# Fitting a nanobody to the strands and loops of NapD

How does a binder hold a surface where greasy side chains sit among charged ones? Covering valines and isoleucines releases water favorably, but covering a glutamate or lysine is costly unless it finds a polar partner. That was the problem posed by this site on the chaperone NapD from Chromatiales.

Target sequence: MDASTRAAVLKGPGAGQLHVASVIVHCRPEKLQSLKAWLIEQEGVEIPVSSPEGKLVVVSESDSERAIADLMQMIGDRPGVLNTAMVYHEIIDNEDDSP

Starting nanobody: QVQLQESGGGLVQPGGSLRLSCAASGRTSSNAFHSWFRQAPGKEREFVAVAIFSVGETFYADSVQGRFTVSRDDAKNTVYLQMNSLKPEDTAVYYCAIPGGPRLGRGNYYWGQGTQVTVSS

Co-folded model of the target and the binder:
Amino acid sequence: MDASTRAAVLKGPGAGQLHVASVIVHCRPEKLQSLKAWLIEQEGVEIPVSSPEGKLVVVSESDSERAIADLMQMIGDRPGVLNTAMVYHEIIDNEDDSP
Amino acid sequence: QVQLQESGGGLVQPGGSLRLSCAASGRTSSNAFHSWFRQAPGKEREFVAVAIFSVGETFYADSVQGRFTVSRDDAKNTVYLQMNSLKPEDTAVYYCAIPGGPRLGRGNYYWGQGTQVTVSS
């Protein structure tokens, strides 16, 4: 993502931009269920797949890149989280996916 | 757009092995979620596996965990599903699929045509 795209994203609303990110999270297995319970309470977050050994895919929808970065920081601070890695990030400018 | 073609299906005895291939053509992202699904007669299509090769992560349905492995040949743009210790319950048409949008599990998928796997004595 180039700097001009980031600047447009950081300015917030007005264009109907939707940021979608996929993040791989590894955590200690015994913390997996509590982490998932916390994650599903976060706005715009889904967990399409996880495994018992403590890895999961987190999908986040938000109106800014900063919200995604904040979420990744909060995930990384959760008990038992070992690492996070963003594997996908896309900005969607139109309303094609309206509910 | 992406076109996917599965191959490698066939008839195999219980306990046997097969390796399915999924050849992709067209534009794919290096971060794509390469998925395998299967559909037995009269049942809904079910998730089998997904791989995110950019970070070396794979996820499997409980029913195949430990028996199936996803891998890729980077030079051939081909994804494999190695199926070991096959059971009659694994009988299905197997499909490879890639999400059309940024979300795993949501939106339209690009689907292959499927390859039949039959496990019987």

All binding effects below came from structure prediction, as did the structures, and none from a bench experiment. Numbering is sequential along each chain, not an antibody scheme, and residues belong to the nanobody unless marked as the target's.

Each round mutated the reference, meaning the best design so far. Mutations were carried forward only when a variant became the new reference.

## Round 1: S29F+N31S+P99L

Once S29F+N31S+P99L was made, the binder was predicted to grip NapD more loosely than the reference. In CDR1, N31 had hydrogen-bonded to the target's V87 backbone and touched its Y88, which S29 only grazed. P99 in CDR3 had no lasting contact. Serine may have been too short for that bond, but the variant could not be placed reliably and no mutation was isolated.

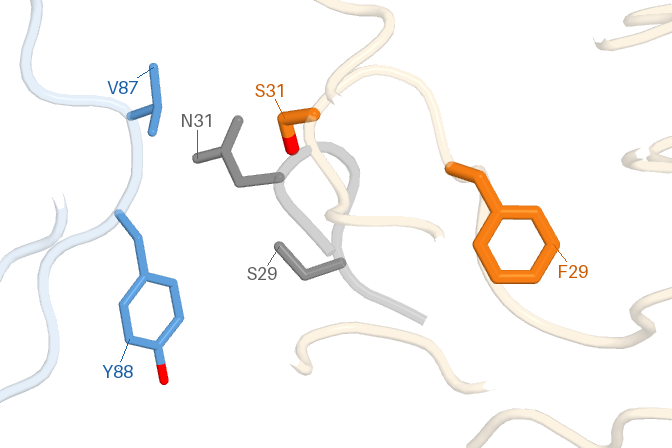
N31S and S29F near target V87 and Y88, with old side chains gray, new ones orange and target residues blue. Each close-up shows one of several predicted models, with close polar atoms joined by dashes; the discussion ignores those that don't recur across predictions.

## Round 2: F33M

F33M appeared highly detrimental to predicted binding. The CDR1 phenylalanine had rested against target S22, and methionine left the docking uncertain. A flexible hydrophobic chain was apparently no substitute for a flat, rigid ring.

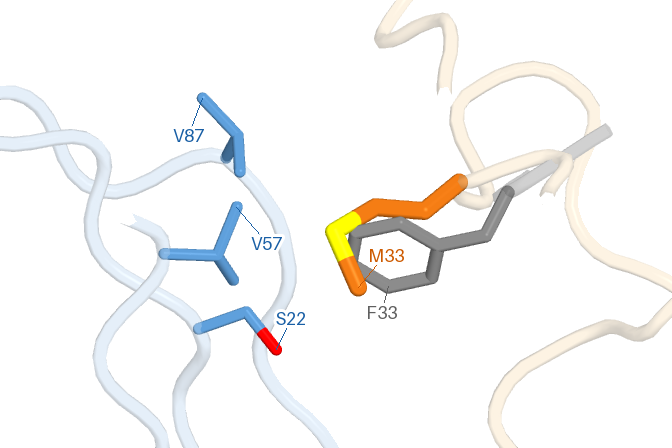
F33M beside target S22, V57 and V87.

## Round 3: F33N

Judged against the reference, the F33N variant's modelled hold was far looser. An amide could in principle hydrogen-bond to target S22, yet no dependable pose emerged. Losing the ring's broad nonpolar face probably mattered more.

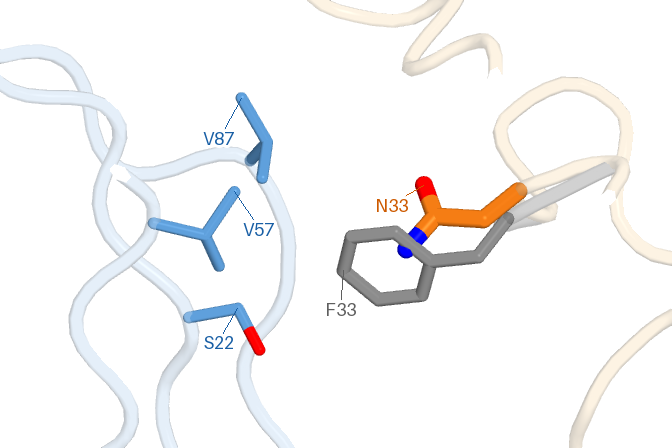
F33N overlaid on the earlier pose, with target S22, V57 and V87.

## Round 4: F33I+T58Y+P102T

With F33I+T58Y+P102T, the predicted grip became much weaker. Besides the ring at 33, this changed CDR2's T58, whose backbone bonded to target K55, and CDR3's P102, which lay against target V20 and Y88. The pose was unresolved, and blame could not be divided.

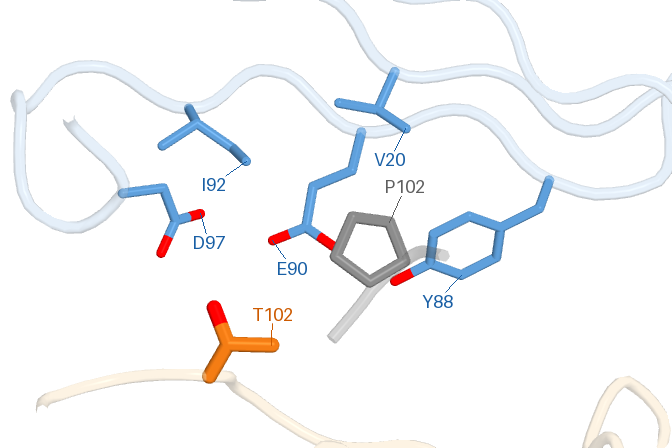
P102T overlaid on the earlier pose, with target V20, Y88 and E90.

## Round 5: L104F

L104F appeared very damaging to computed binding. This CDR3 leucine had nestled against P48 and V49 in a target loop. Phenylalanine is also hydrophobic, so the trouble may have been shape, though no trustworthy pose was available to confirm it.

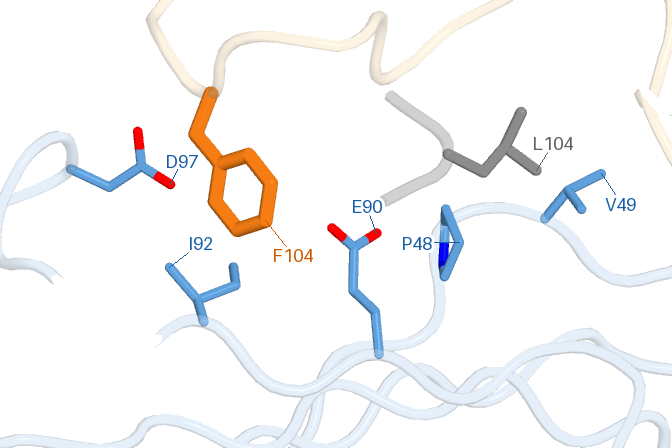
L104F overlaid on the earlier pose, with target P48 and V49.

## Round 6: S29T+V55A+F59M

Against the reference, the S29T+V55A+F59M variant's predicted hold was far looser, with no settled docking. In CDR2, V55 had touched target V87, while F59 had spread across target V49, S50 and K55 through V57. Removing that ring seemed the likeliest cause, although shrinking V55 or altering the peripheral S29 could have contributed.

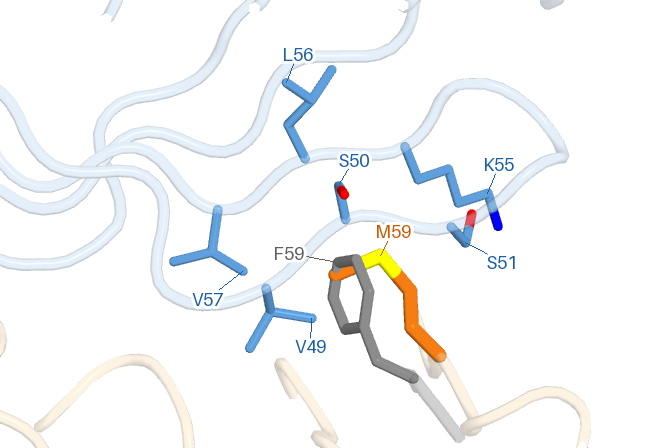
F59M among target V49, S50, S51, K55, L56 and V57.

## Round 7: G100L

Once G100L was made, the binder was expected to grip more tightly, and it became the reference. Neither glycine nor leucine made steady target contact at this CDR3 position, and I52 lost its contact with target V87, so contacts did not explain the gain. Replacing glycine may have restricted the loop to a useful shape.

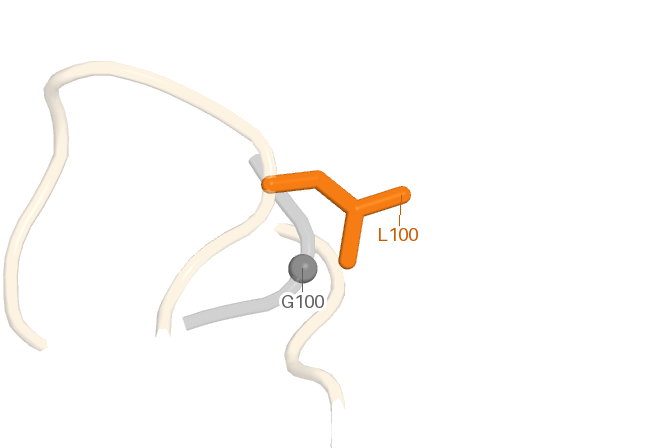
G100L, with no target residue close enough to draw.

## Round 8: L104K

L104K appeared strongly detrimental to modelled binding. In the new reference, L104 touched target P48, V49 and V57, a nonpolar patch offering nothing to a lysine's charge. The variant had no reliable pose. Together with L104F, this suggested a need for both hydrophobicity and leucine's shape.

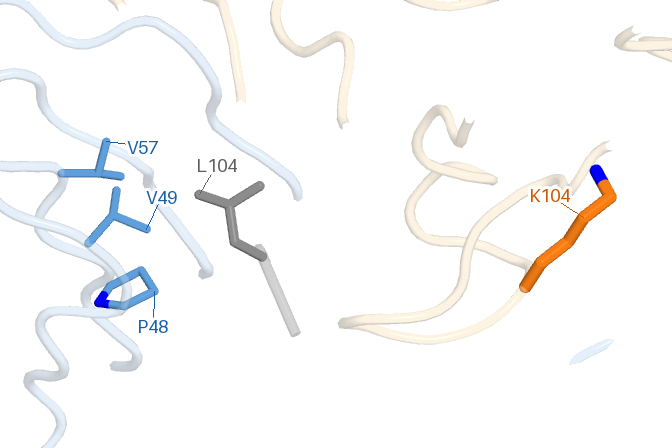
L104K overlaid on the earlier pose, with target P48, V49 and V57.

## Round 9: F59Y

Judged against the reference, the F59Y variant's predicted hold was far looser. Tyrosine kept most of the ring's contacts, exchanged target S50 for I24, and hydrogen-bonded to the target's L56 backbone. Meanwhile I52 reached target I24 and L104 lost target V49. The new bond may not have repaid the cost of taking a hydroxyl out of water and disturbing the packing.

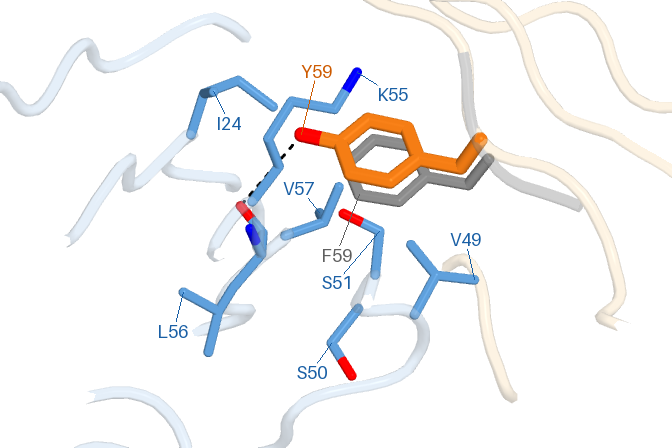
F59Y among target I24, V49, S50, K55, L56 and V57.

## Round 10: N31I

After N31I, the binder was predicted to grip more loosely. Isoleucine cannot reproduce asparagine's hydrogen bond to the target's V87 backbone, and it made no persistent contact of its own. I52 regained target V87, while L104 lost target V57. Position 31 seemed to need a polar group with the right reach.

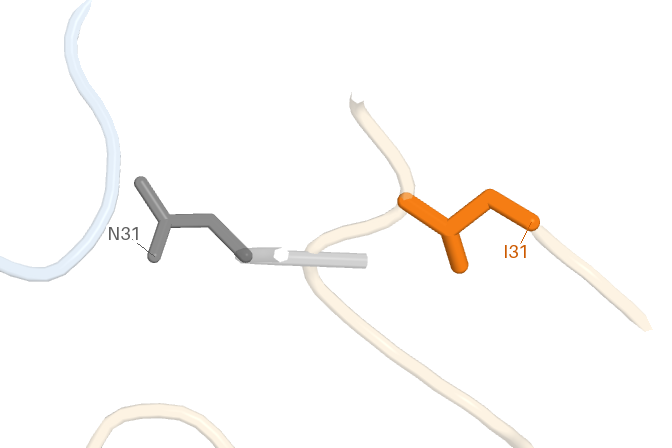
N31I, with the old binder overlaid on the new pose and no target residue close enough to draw.

## Round 11: N31I+E57Y+R106L

N31I+E57Y+R106L appeared severely detrimental to predicted binding and left the pose uncertain. Along with the N31 amide, it removed E57, which bonded to target H26 and paired with target K55, and R106, which paired with target E46 and E61. Losing so many polar partners was plausibly costly, but their shares were unknown.

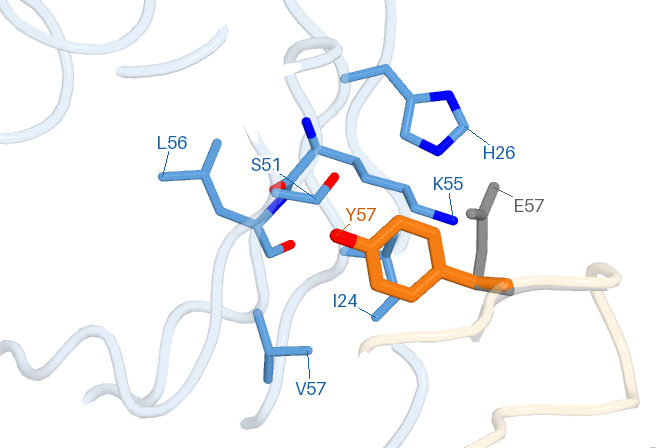
E57Y overlaid on the earlier pose, with target I24, H26 and K55.

## Round 12: F33G+T58S+R103G

The F33G+T58S+R103G variant's computed hold was far looser than the reference's, with no convincing pose. It deleted the ring covering target S22, V87 and Y88, and R103's salt bridge to target E61. Serine could in principle have kept T58's backbone bond, making the glycines the stronger suspects.

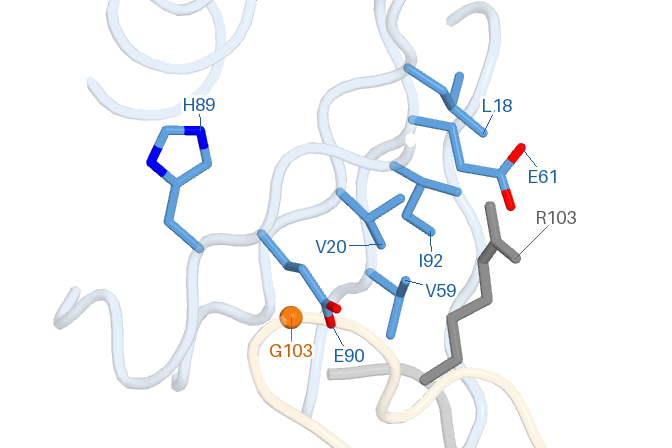
R103G overlaid on the earlier pose, with target V20, V59 and E61.

## Round 13: F33Y+F59S+P102V

Once F33Y+F59S+P102V was made, the modelled grip was much looser, and the binder docked differently. Y33 moved to target E46 and P48, hydrogen-bonding to the glutamate, and S59 retained only target V49. V102 left the proline's site for target G44 and E61. The new contacts apparently could not replace those of the phenylalanines and proline.

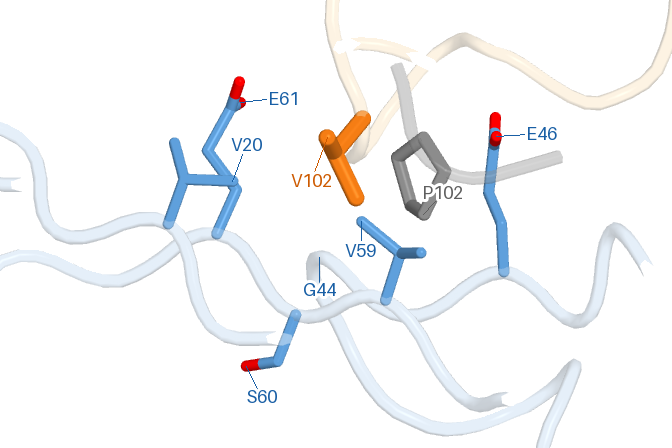
P102V, with the old binder overlaid on the new pose, near target V20, G44 and E61.

## Round 14: G101I

G101I appeared inconsequential for predicted binding and was not kept. Glycine had only brushed target Y88 and E90, whereas isoleucine settled against that tyrosine. However, P102 lost target V20 and E90, and R106 lost its salt bridge to target E46, so gains and losses seemed to cancel.

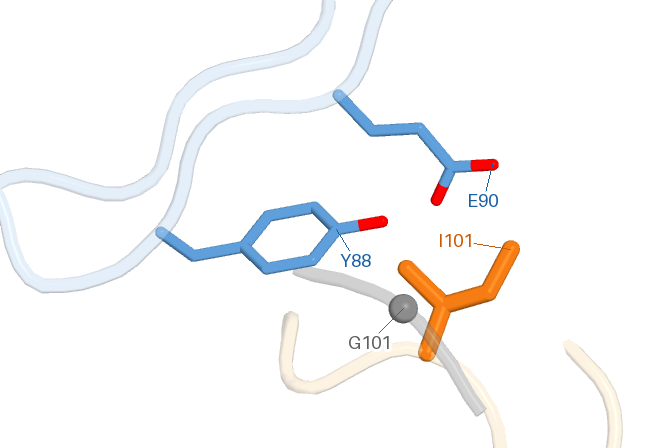
G101I beside target Y88 and E90.

## Round 15: F33G

Judged against the reference, the F33G variant's predicted hold was looser. Glycine replaced none of the ring's contacts with target S22, V87 and Y88, and L104 slipped off target V49. This again pointed to the ring's value, though contacts did not explain why the drop was milder than with methionine or asparagine in the earlier background.

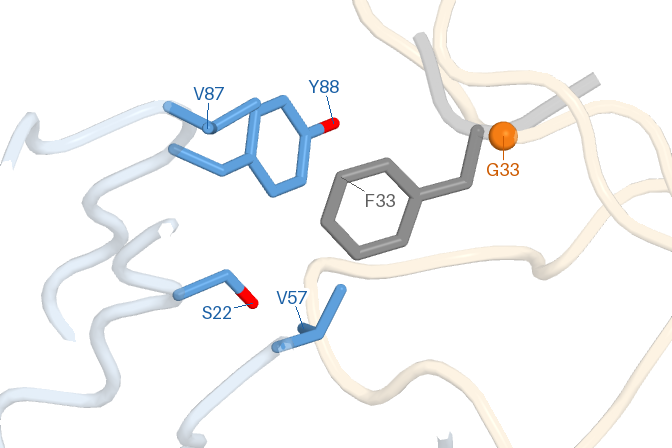
F33G beside target S22, V57, V87 and Y88.

## Round 16: A32V+F59D+P102F

With A32V+F59D+P102F, the expected grip was far weaker and the docking ambiguous. A32 had merely skimmed target Y88, while P102 had lain against target V20, Y88 and E90, its backbone bonded to target S22. Putting aspartate into F59's largely nonpolar seat looked costly, and could have masked the other mutations' effects.

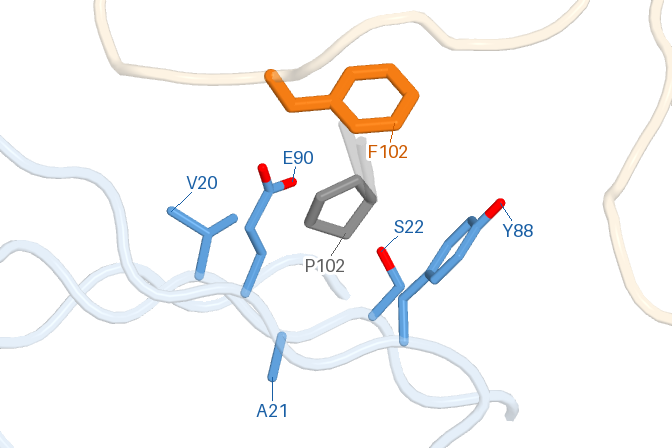
P102F overlaid on the earlier pose, with target V20, S22, Y88 and E90.

## Round 17: S29M+F59G+R103N

S29M+F59G+R103N appeared very harmful to modelled binding, and no clear pose formed. S29 had been marginal, but glycine emptied F59's seat, and neutral asparagine could not preserve R103's salt bridge to target E61. Either loss might have sufficed.

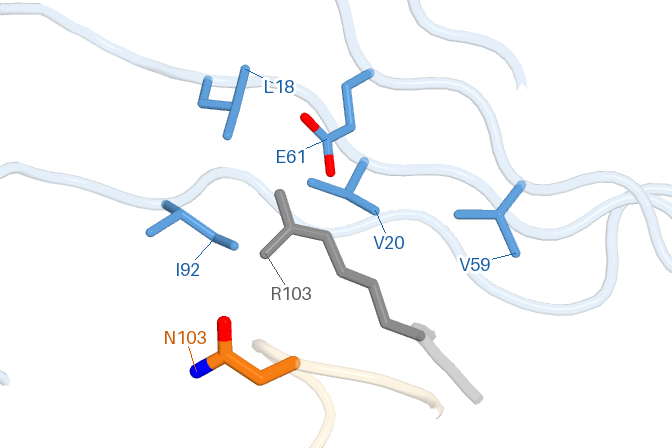
R103N overlaid on the earlier pose, with target V20, V59 and E61.

## Round 18: E57T+G101I+P102F

Judged against the reference, the E57T+G101I+P102F variant's predicted hold was far firmer, and it became the reference. The pose shifted. I101 covered target V20, V59 and Y88, roughly the proline's former territory, while F102 moved to target P48 and V49. L100 now touched target Y88, and F33 and I52 reached target I24.

T57 still touched target K55 but gave up the salt bridge and the bond to target H26. Also lost were T58's backbone bond, V55's contact with target V87 and R103's with target V20. Broader nonpolar burial probably outweighed these losses. Since G101I alone had been neutral and the others were never isolated, the credit belonged to the combination.

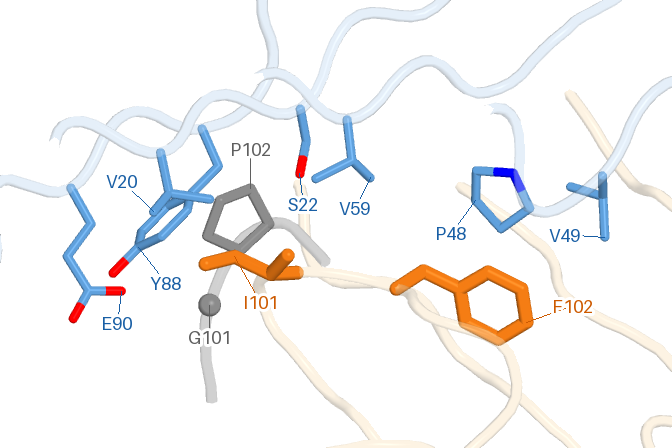
P102F and G101I, with the old binder overlaid on the new pose, near target V20, P48, V49, V59 and Y88.

## What this target wants from a binder

The best design carried E57T+G100L+G101I+P102F. Its interface was confidently modelled, and its predicted binding was far better than the starting nanobody's.

Final sequence: QVQLQESGGGLVQPGGSLRLSCAASGRTSSNAFHSWFRQAPGKEREFVAVAIFSVGTTFYADSVQGRFTVSRDDAKNTVYLQMNSLKPEDTAVYYCAIPLIFRLGRGNYYWGQGTQVTVSS

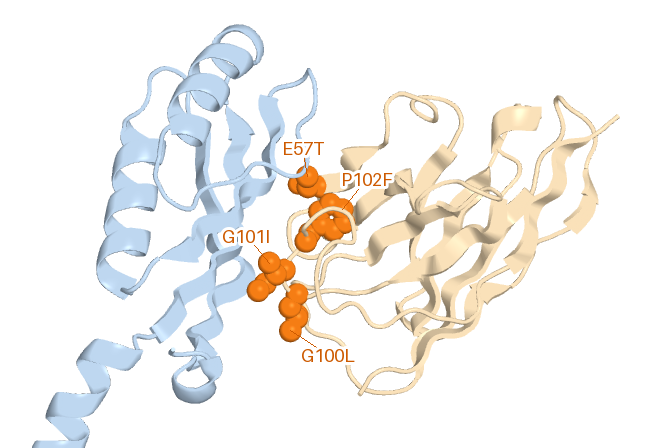
The final complex, with the target pale blue, the binder pale orange and side chains that differ from the start as orange spheres.

The predictions favored phenylalanine at 33, over target S22, I24, V57 and V87, and at 59, across target V49 through S51 and K55 through V57. They also favored a hydrophobic CDR3, with L100 and I101 against target Y88, F102 on target P48 and V49, and L104 beside that proline.

The favored polar contacts were N31's bond to the target's V87 backbone, L100's backbone bond to target S22, and salt bridges from R103 and R106 to the target's E46/E61 pair. The arginines were never mutated alone, so their importance was less certain. E57's salt bridge was dispensable in the final combination.

The predictions argued against replacing either original interface phenylalanine at 33 or 59, even with a near relative, putting a ring or a positive charge at 104, and trading the amide at 31 for a greasy side chain.